# Editing a minibinder against a Bacillota 5' nucleotidase

The target was the Bacillota protein 5' nucleotidase, deoxy (pyrimidine), cytosolic type C.

Target sequence: MNKIFIDFDCTISDSVKTYCNVYNLLYKEQDGFIKANHSKVNRYDLKDQCNLVEHQEDIFSSGEFFKHLEFMPYAKEVIERLGSKYELAICSIGTLDNISLKAKWIRANLSFINNVILISNIVKSQGIKTDKSIVNMEDSIFIDDHSENLLSSNAKLKICFGKEYEWNKNWTGQRCLDWREVEKLLL

Starting binder: MKVSPPDSGLITIIFIVHKSELEKLKKKFKVKFKETLQYKKYDGKDIAVLTLSSDDPDLFLKIK

Computed backbone of the complex, before any changes:
């Protein structure tokens, strides 16, 4: 296996932390504001912590989100070293606005990763399943924080990234809690 | 058919839309992309899979 496909949100980027921080910045003056704590997030619906946001894409697909977006700890360093051993590709799903901004952020912050695959979920509201199964990951490693993306993929080695959340708690295969564990497994 | 990563240096956007929405989507493109188009049935629905590639991420910011 000479290729690794890598999820973006909550794998490379600390998207839950950034979402909560941007919420706290933008909503602090609104009636009923309670400061969000990203450490208490468990469910995909971030309204539990960020209750004043009407639609999650108001933050996730905004310039302000990408202005503040941070890497997961050690992500850039470990991914750079993986790039000397493997061919790397980012594979991520989002709205059109989100993936357009994400493309720019990736080129600015991860310019050594040549292949970036972005899947628009424009028809998710129309009942069409949007997952990563359209991408050919044959004979490859796939690192993703979401169990459904891992299960539906044709990757040879599937690695669930990060701590347990509602969207990955049913994963029973290989897990790496952080980029240090990915480093030990693949380098 | 699955989409494989292109030659290095490209950003690829994959659109999965109802076939009937394809021309409306393509009217948003102000510039030319390298594109590939496939049709398939998914869950009883007629789906278009449109793949766009570019080496310039700023071009994707111009898609509305």
């Amino acid at each position: 296996m000479n290729k690794i496909f890598i999820d973006f949100d909550c794998t490379i980027s600390d998207s839950v932390k950034t979402y909560c921080n941007v919420y706290n910045l933008l909503y602090k003056e609104q009636d009923g504001f309670i400061k969000a704590n990203h450490s208490k997030v468990n469910r995909y619906d971030l309204k539990d912590q960020c209750n004043l946001v009407e639609h999650q894409e108001d933050i996730f697909s905004s310039g302000e989100f990408f202005k503040h977006l941070e890497f997961m700890p050690y992500a850039k360093e470990v991914i750079e070293r993986l790039g000397s051993k493997y061919e790397l590709a980012i594979c991520s799903i989002g709205t059109l606005d989100n993936i357009s901004l994400k493309a720019k952020w990736i080129r600015a912050n991860l310019s050594f990763i040549n292949n970036v695959i972005l899947i628009s979920n424009i028809v998710k509201s129309q009942g069409i399943k949007t997952d990563k199964s359209i991408v050919n990951m044959e004979d490859s490693i796939f690192i993703d924080d979401h169990s459904e993306n891992l299960l539906s993929s044709n990757a040879k080695l599937k690695i669930c990234f990060g701590k347990e959340y509602e969207w990955n708690k049913n994963w029973t295969g290989q897990r790496c809690l952080d980029w240090r564990e990915v480093e030990k497994l693949l380098l | 058919m699955k989409v494989s990563p292109p030659d290095s240096g490209l950003i690829t956007i994959i659109f999965i839309v109802h076939k009937s929405e394809l021309e409306k989507l393509k009217k948003k493109f102000k510039v030319k992309f390298k594109e590939t188009l496939q049709y398939k049935k998914y869950d009883g629905k007629d789906i278009a899979v449109l793949t766009l590639s570019s080496d310039d991420p700023d071009l994707f910011l111009k898609i509305k």

All structures and binding effects here are a model's predictions, presumably sensible but never measured.

## The first strand and its leading loop

The first mutant combined S8T, G9Y, L10F and F15R. Binder residues Ser8 to Leu10 had only grazed the target, while Phe15 lay against target Leu96 and Ser120. Predicted binding was much weaker than for the parent, the best design so far. Phe10 reached target Arg107, Asn114 and Val116, but Arg15 lost Ser120, and its charge may have suited nonpolar Leu96 poorly.

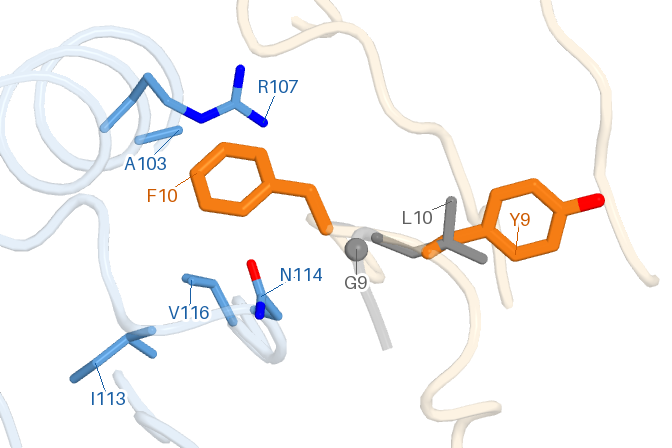
L10F and G9Y near target Arg107, Asn114 and Val116, with old side chains gray, new ones orange and target residues blue. Only one of the repeated predictions is pictured each time, with dashes for its possible hydrogen bonds; the discussion ignores those that don't recur across predictions.

Next, F15R came with V3L, K40Y and K64A. Binder Val3 had made backbone hydrogen bonds to target Ile134 and Asn136, and both lysines were marginal. The predicted loss was again large. Leu3 kept those bonds and Ala64 met target Leu96 and Asp97, leaving Arg15, again parted from Ser120, the likeliest cause.

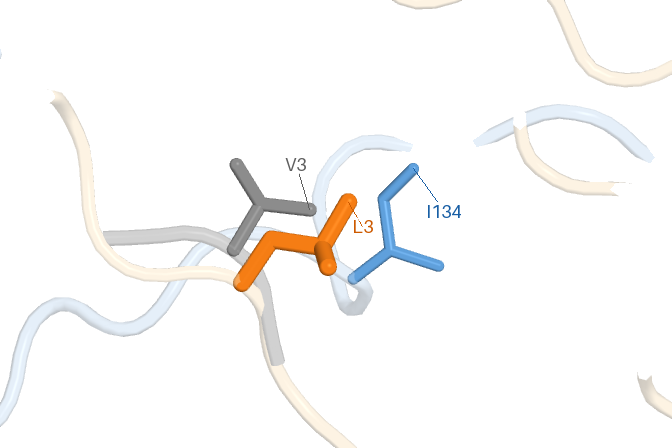
V3L beside target Ile134.

V3L then joined S8V and F60H, in the binder's second helix, where the Phe60 backbone had bonded to target Ser100. Predicted affinity fell. His60 kept that bond, but Leu3 lost its hold, suggesting a loosened loop, although leucine had stayed attached in the previous mutant.

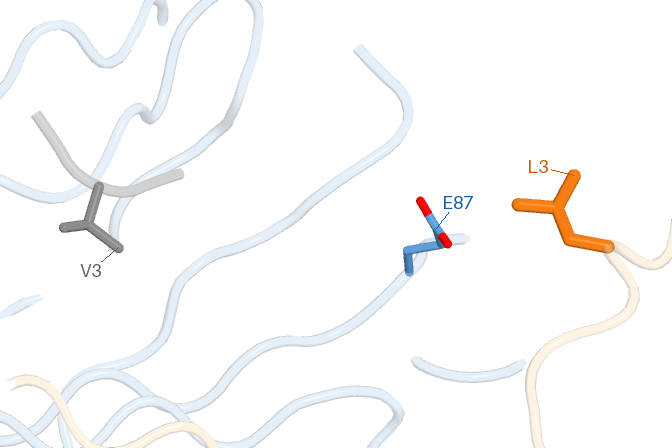
V3L near target Glu87, with the old binder laid onto the new pose.

I11V, F15Q, I16T and D58N came together. Binder Ile11 had touched target Ala103, Arg107 and Val116, Ile16 was peripheral, and Asp58 formed a salt bridge with target Lys104. The edits were predicted to diminish binding greatly. Gln15 and Thr16 gained hydrogen bonds, but Val11 kept only Val116, Gln15 left Leu96 and the salt bridge vanished. The new bonds apparently could not compensate.

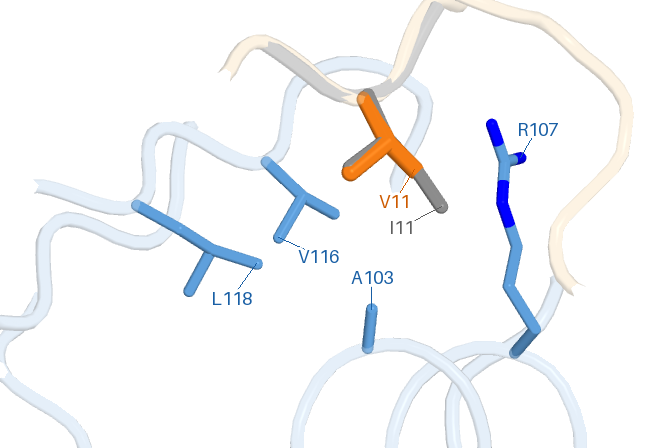
I11V among target Ala103, Arg107, Val116 and Leu118.

## The flanking contacts and the central strand

Another mutant carried K2S, H18I, Y42V and L61Y. Binder Lys2 had stretched along target Ser133 to Asn136, His18 and Tyr42 met target Ile128, and Leu61 met target Ser100 and Leu101. Predicted binding weakened. Ser2 retained only Asn136, Val42 lost contact and Tyr61 moved to target Lys104, so lost reach plausibly contributed.

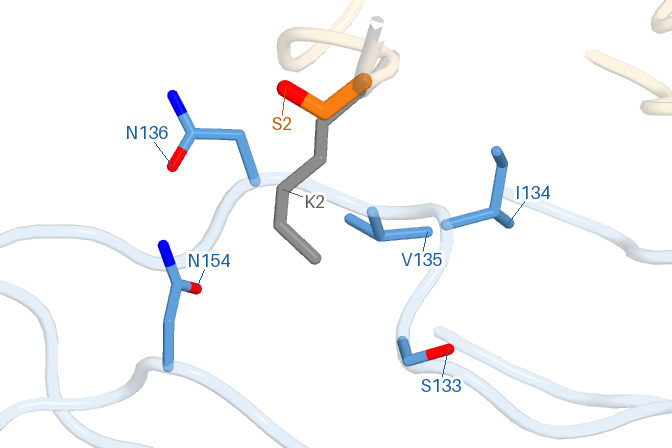
K2S beside target Ser133 to Asn136 and Asn154.

I13V, F15Y and P57I followed. Binder Ile13 had rested on target Ile99, and Pro57 on target Ala103, Lys104 and Arg107. The result was a predicted loss. Val13 switched to target Leu118, Tyr15 lost Ser120, Ile57 lost Arg107 and the Asp58 salt bridge broke, suggesting a poorer fit along the target helix.

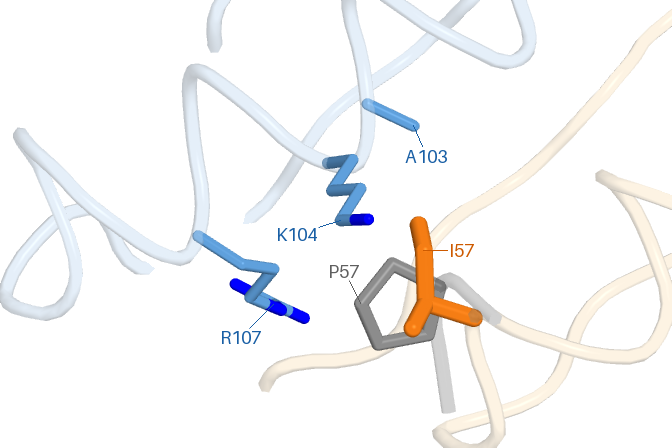
P57I against target Ala103, Lys104 and Arg107.

V3Y, D7Y, F15Q and Y42Q changed three contacting binder residues and the unengaged Asp7. Predicted affinity fell sharply. Tyr3 lost its backbone bonds, while Gln15 and Gln42 hydrogen-bonded to target Ser120 and Lys129. A polar residue again seemed a poor substitute for Phe15.

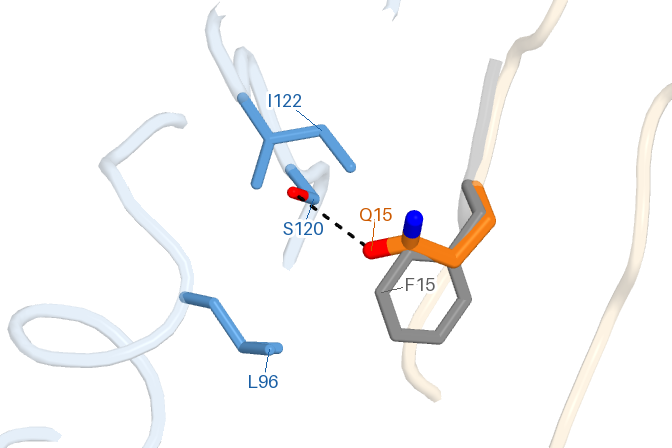
F15Q near target Leu96, Ser120 and Ile122.

Next came P5R, I16L and Y42W. Binder Pro5 had sat on target Phe5, Asn115 and Ile117. A large predicted loss followed, although Leu16 gained a backbone bond to target Ser120 and Trp42 kept Ile128. Arg5 left Ile117 and lay against target Lys3, where like charges may have repelled.

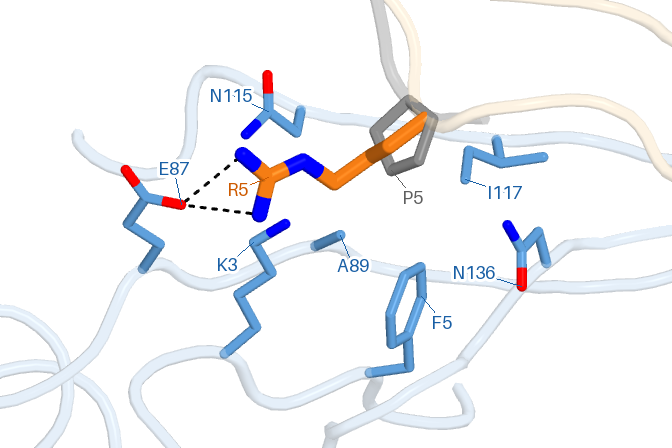
P5R near target Lys3, Phe5, Asn115 and Ile117.

## The strand pairing and the amino terminus

S8Q, T12V and K64E altered two marginal binder residues and Thr12, whose backbone paired with target Val116 and Leu118. Predicted binding was weaker. Val12 preserved the pairing, but its neighbours lost target Ala103 and Ile99, perhaps because the strand sat differently.

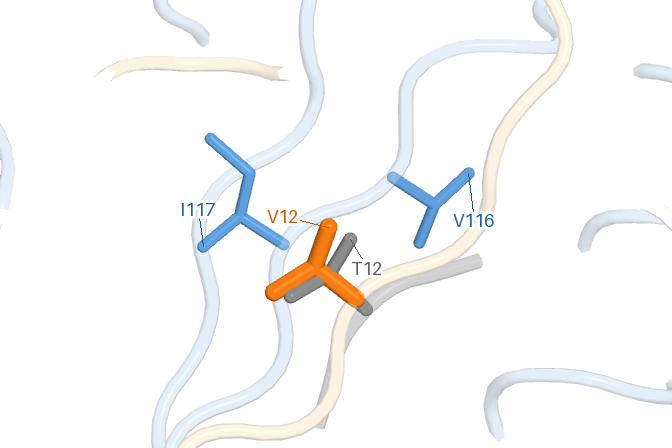
T12V beside target Val116 and Ile117.

K2R, I11V, I47Y and L61F revisited three positions and added binder Ile47, which had touched target Ile128. This set was predicted to diminish binding. Arg2 added a hydrogen bond to target Ser152 and Tyr47 reached target Val123. However, Val11 nearly disengaged and Phe61 left Ser100 and Leu101, which probably outweighed those additions.

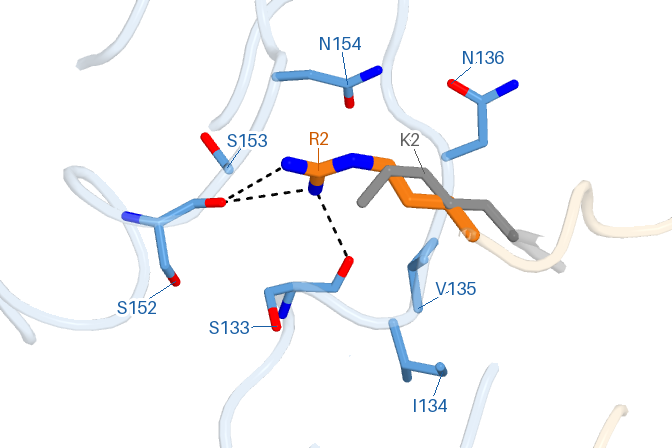
K2R near target Ser133, Asn136, Ser152 and Asn154.

K2R returned with T12A and Y42Q, at positions facing target Ser133, Val116 and Ile128 respectively. Predicted affinity rose, and this mutant became the parent. Arg2 and Ala12 kept their predecessors' contacts, and Gln42 made no lasting ones. Binder Met1, Pro6 and Gly9 newly engaged target Ile134, Ile117 and Asn114. Small Ala12 may have let the loop settle, though no edit was isolated.

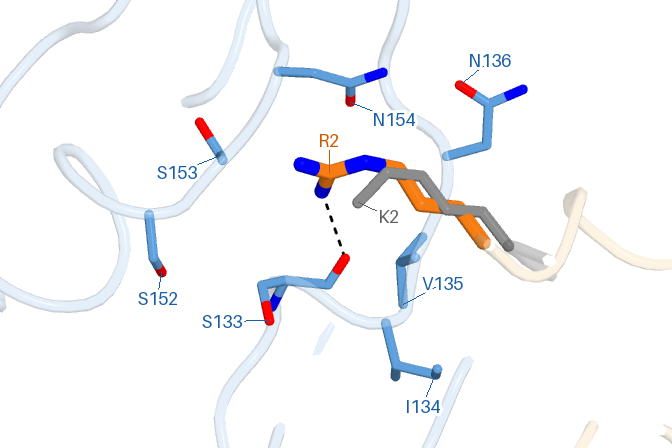
K2R alongside target Ser133 to Asn136 and Ser152 to Asn154.

S8N, I16Q and F60Y were made in this parent, whose Ile16 now leaned on target Ile128 and Ile134. Predicted binding was essentially unchanged, and the parent stayed. Gln16 lost Ile128, possibly offset by Asn8 and Tyr60 settling against target Asn114 and Ser100.

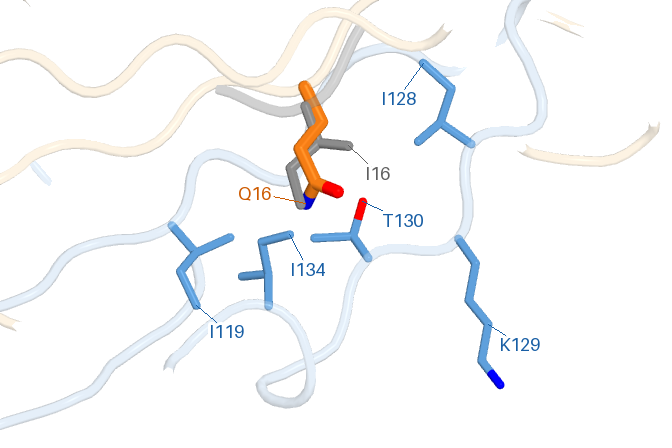
I16Q among target Ile119, Ile128 and Ile134.

P6H, I14S, H18T and P57Q replaced four contacting binder residues, including Ile14, which had touched target Ile119 and Ile134 and paired with target Leu118 and Ser120. Predicted affinity dropped steeply. The binder shifted, with Ser14 pairing to target Val116 and Leu118, while His6 and Gln57 scarcely made contact. Losing a hydrophobic anchor may have let the strand slip.

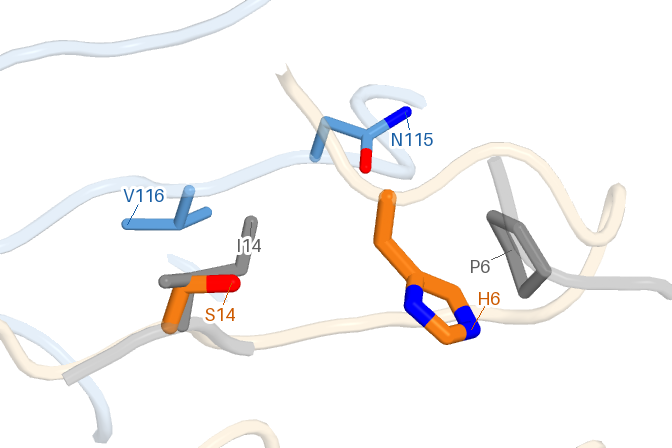
I14S and P6H near target Asn115 and Val116, with the old binder laid onto the new pose.

## The face and edge of the target's sheet

S4D, P5L, L10E and I13M came next. Binder Ser4 and Leu10 had been marginal, Pro5 touched target Phe5 and Ile117, and Ile13 touched target Ile99 and Leu118. The edits were predicted to boost binding, and all were carried forward. Leu5 added target Lys3 and Asn115, Asp4 bonded to target Asn136, the Glu10 backbone bonded to target Asn115 and Val116, and Met13 kept Ile99. Broader coverage and extra hydrogen bonds may both have helped.

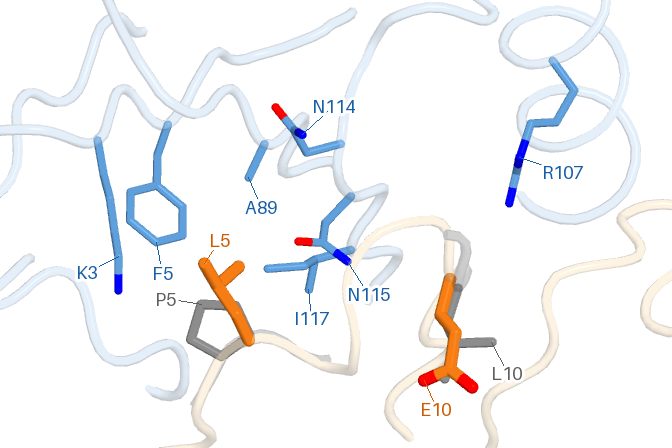
P5L and L10E near target Lys3, Phe5, Arg107 and Asn115.

S8N, A12S, M13I and K40A changed two marginal binder positions and two in the paired strand. Predicted binding weakened. Ser12 stayed paired and Ile13 regained target Leu118, but binder Gly9 lost its bond to target Asn114. The contacts did not single out a cause.

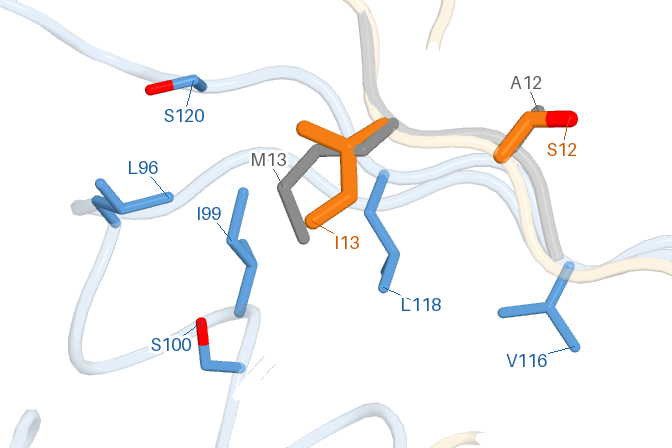
A12S and M13I near target Ile99, Val116 and Leu118.

L5A, E10M, A12V and I47R altered three binder residues on the target's sheet and one on target Ile128. Predicted affinity fell. Ala5 reached only target Phe5 and Met10 lost the Asn115 bond, while Val12 and Arg47 stayed engaged. Thinner coverage of the sheet was a plausible reason.

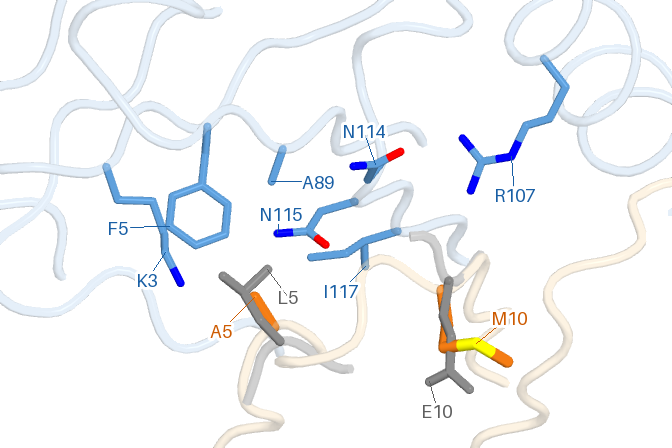
L5A and E10M near target Phe5, Asn115 and Ile117.

A12I, M13V, F15L and F60Y involved the strand pairing and contacts with target Ile99, Leu96 and Ser100. Predicted binding was far weaker. Ile12 stayed paired and Tyr60 held Ser100, but Val13 and Leu15 only skimmed the target, probably too small to fill the space.

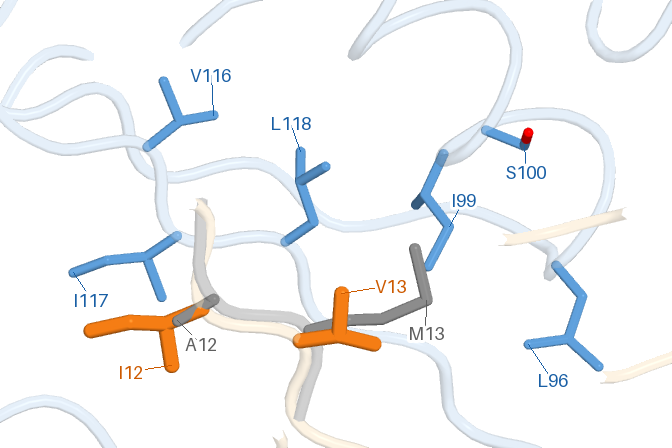
A12I and M13V near target Ile99, Val116 and Leu118.

## The whole interface

The best design carried K2R, S4D, P5L, L10E, T12A, I13M and Y42Q, and its predicted binding was far stronger than the starting binder's.

Final binder: MRVDLPDSGEIAMIFIVHKSELEKLKKKFKVKFKETLQYKKQDGKDIAVLTLSSDDPDLFLKIK

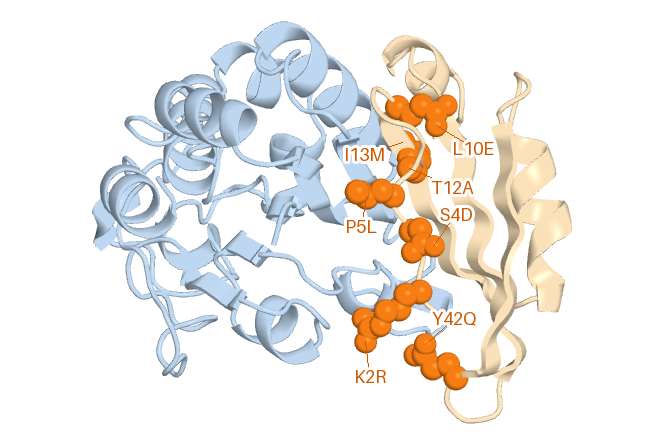
The final complex, with the target pale blue, the binder pale orange and changed side chains as orange spheres.

The predictions favor a binder strand paired with target Val116, Leu118 and Ser120 and anchored by hydrophobic side chains: Ile11, Met13, Ile14 and especially Phe15. Every mutant replacing Phe15 showed a predicted loss, least severe with aromatic tyrosine. They also favor small alanine at binder position 12, a long basic residue at 2, leucine at 5, and hydrogen bonds from Val3, Asp4 and Glu10. Against the target helix, they favor keeping binder Pro57, Leu61 and acidic Asp58, which pairs with target Lys104.

They argue against arginine at binder positions 5 or 15, and against shrinking the side chains at 2, 5, 11, 13, 14 or 15. Because edits always came in groups, each single-position preference remains an inference.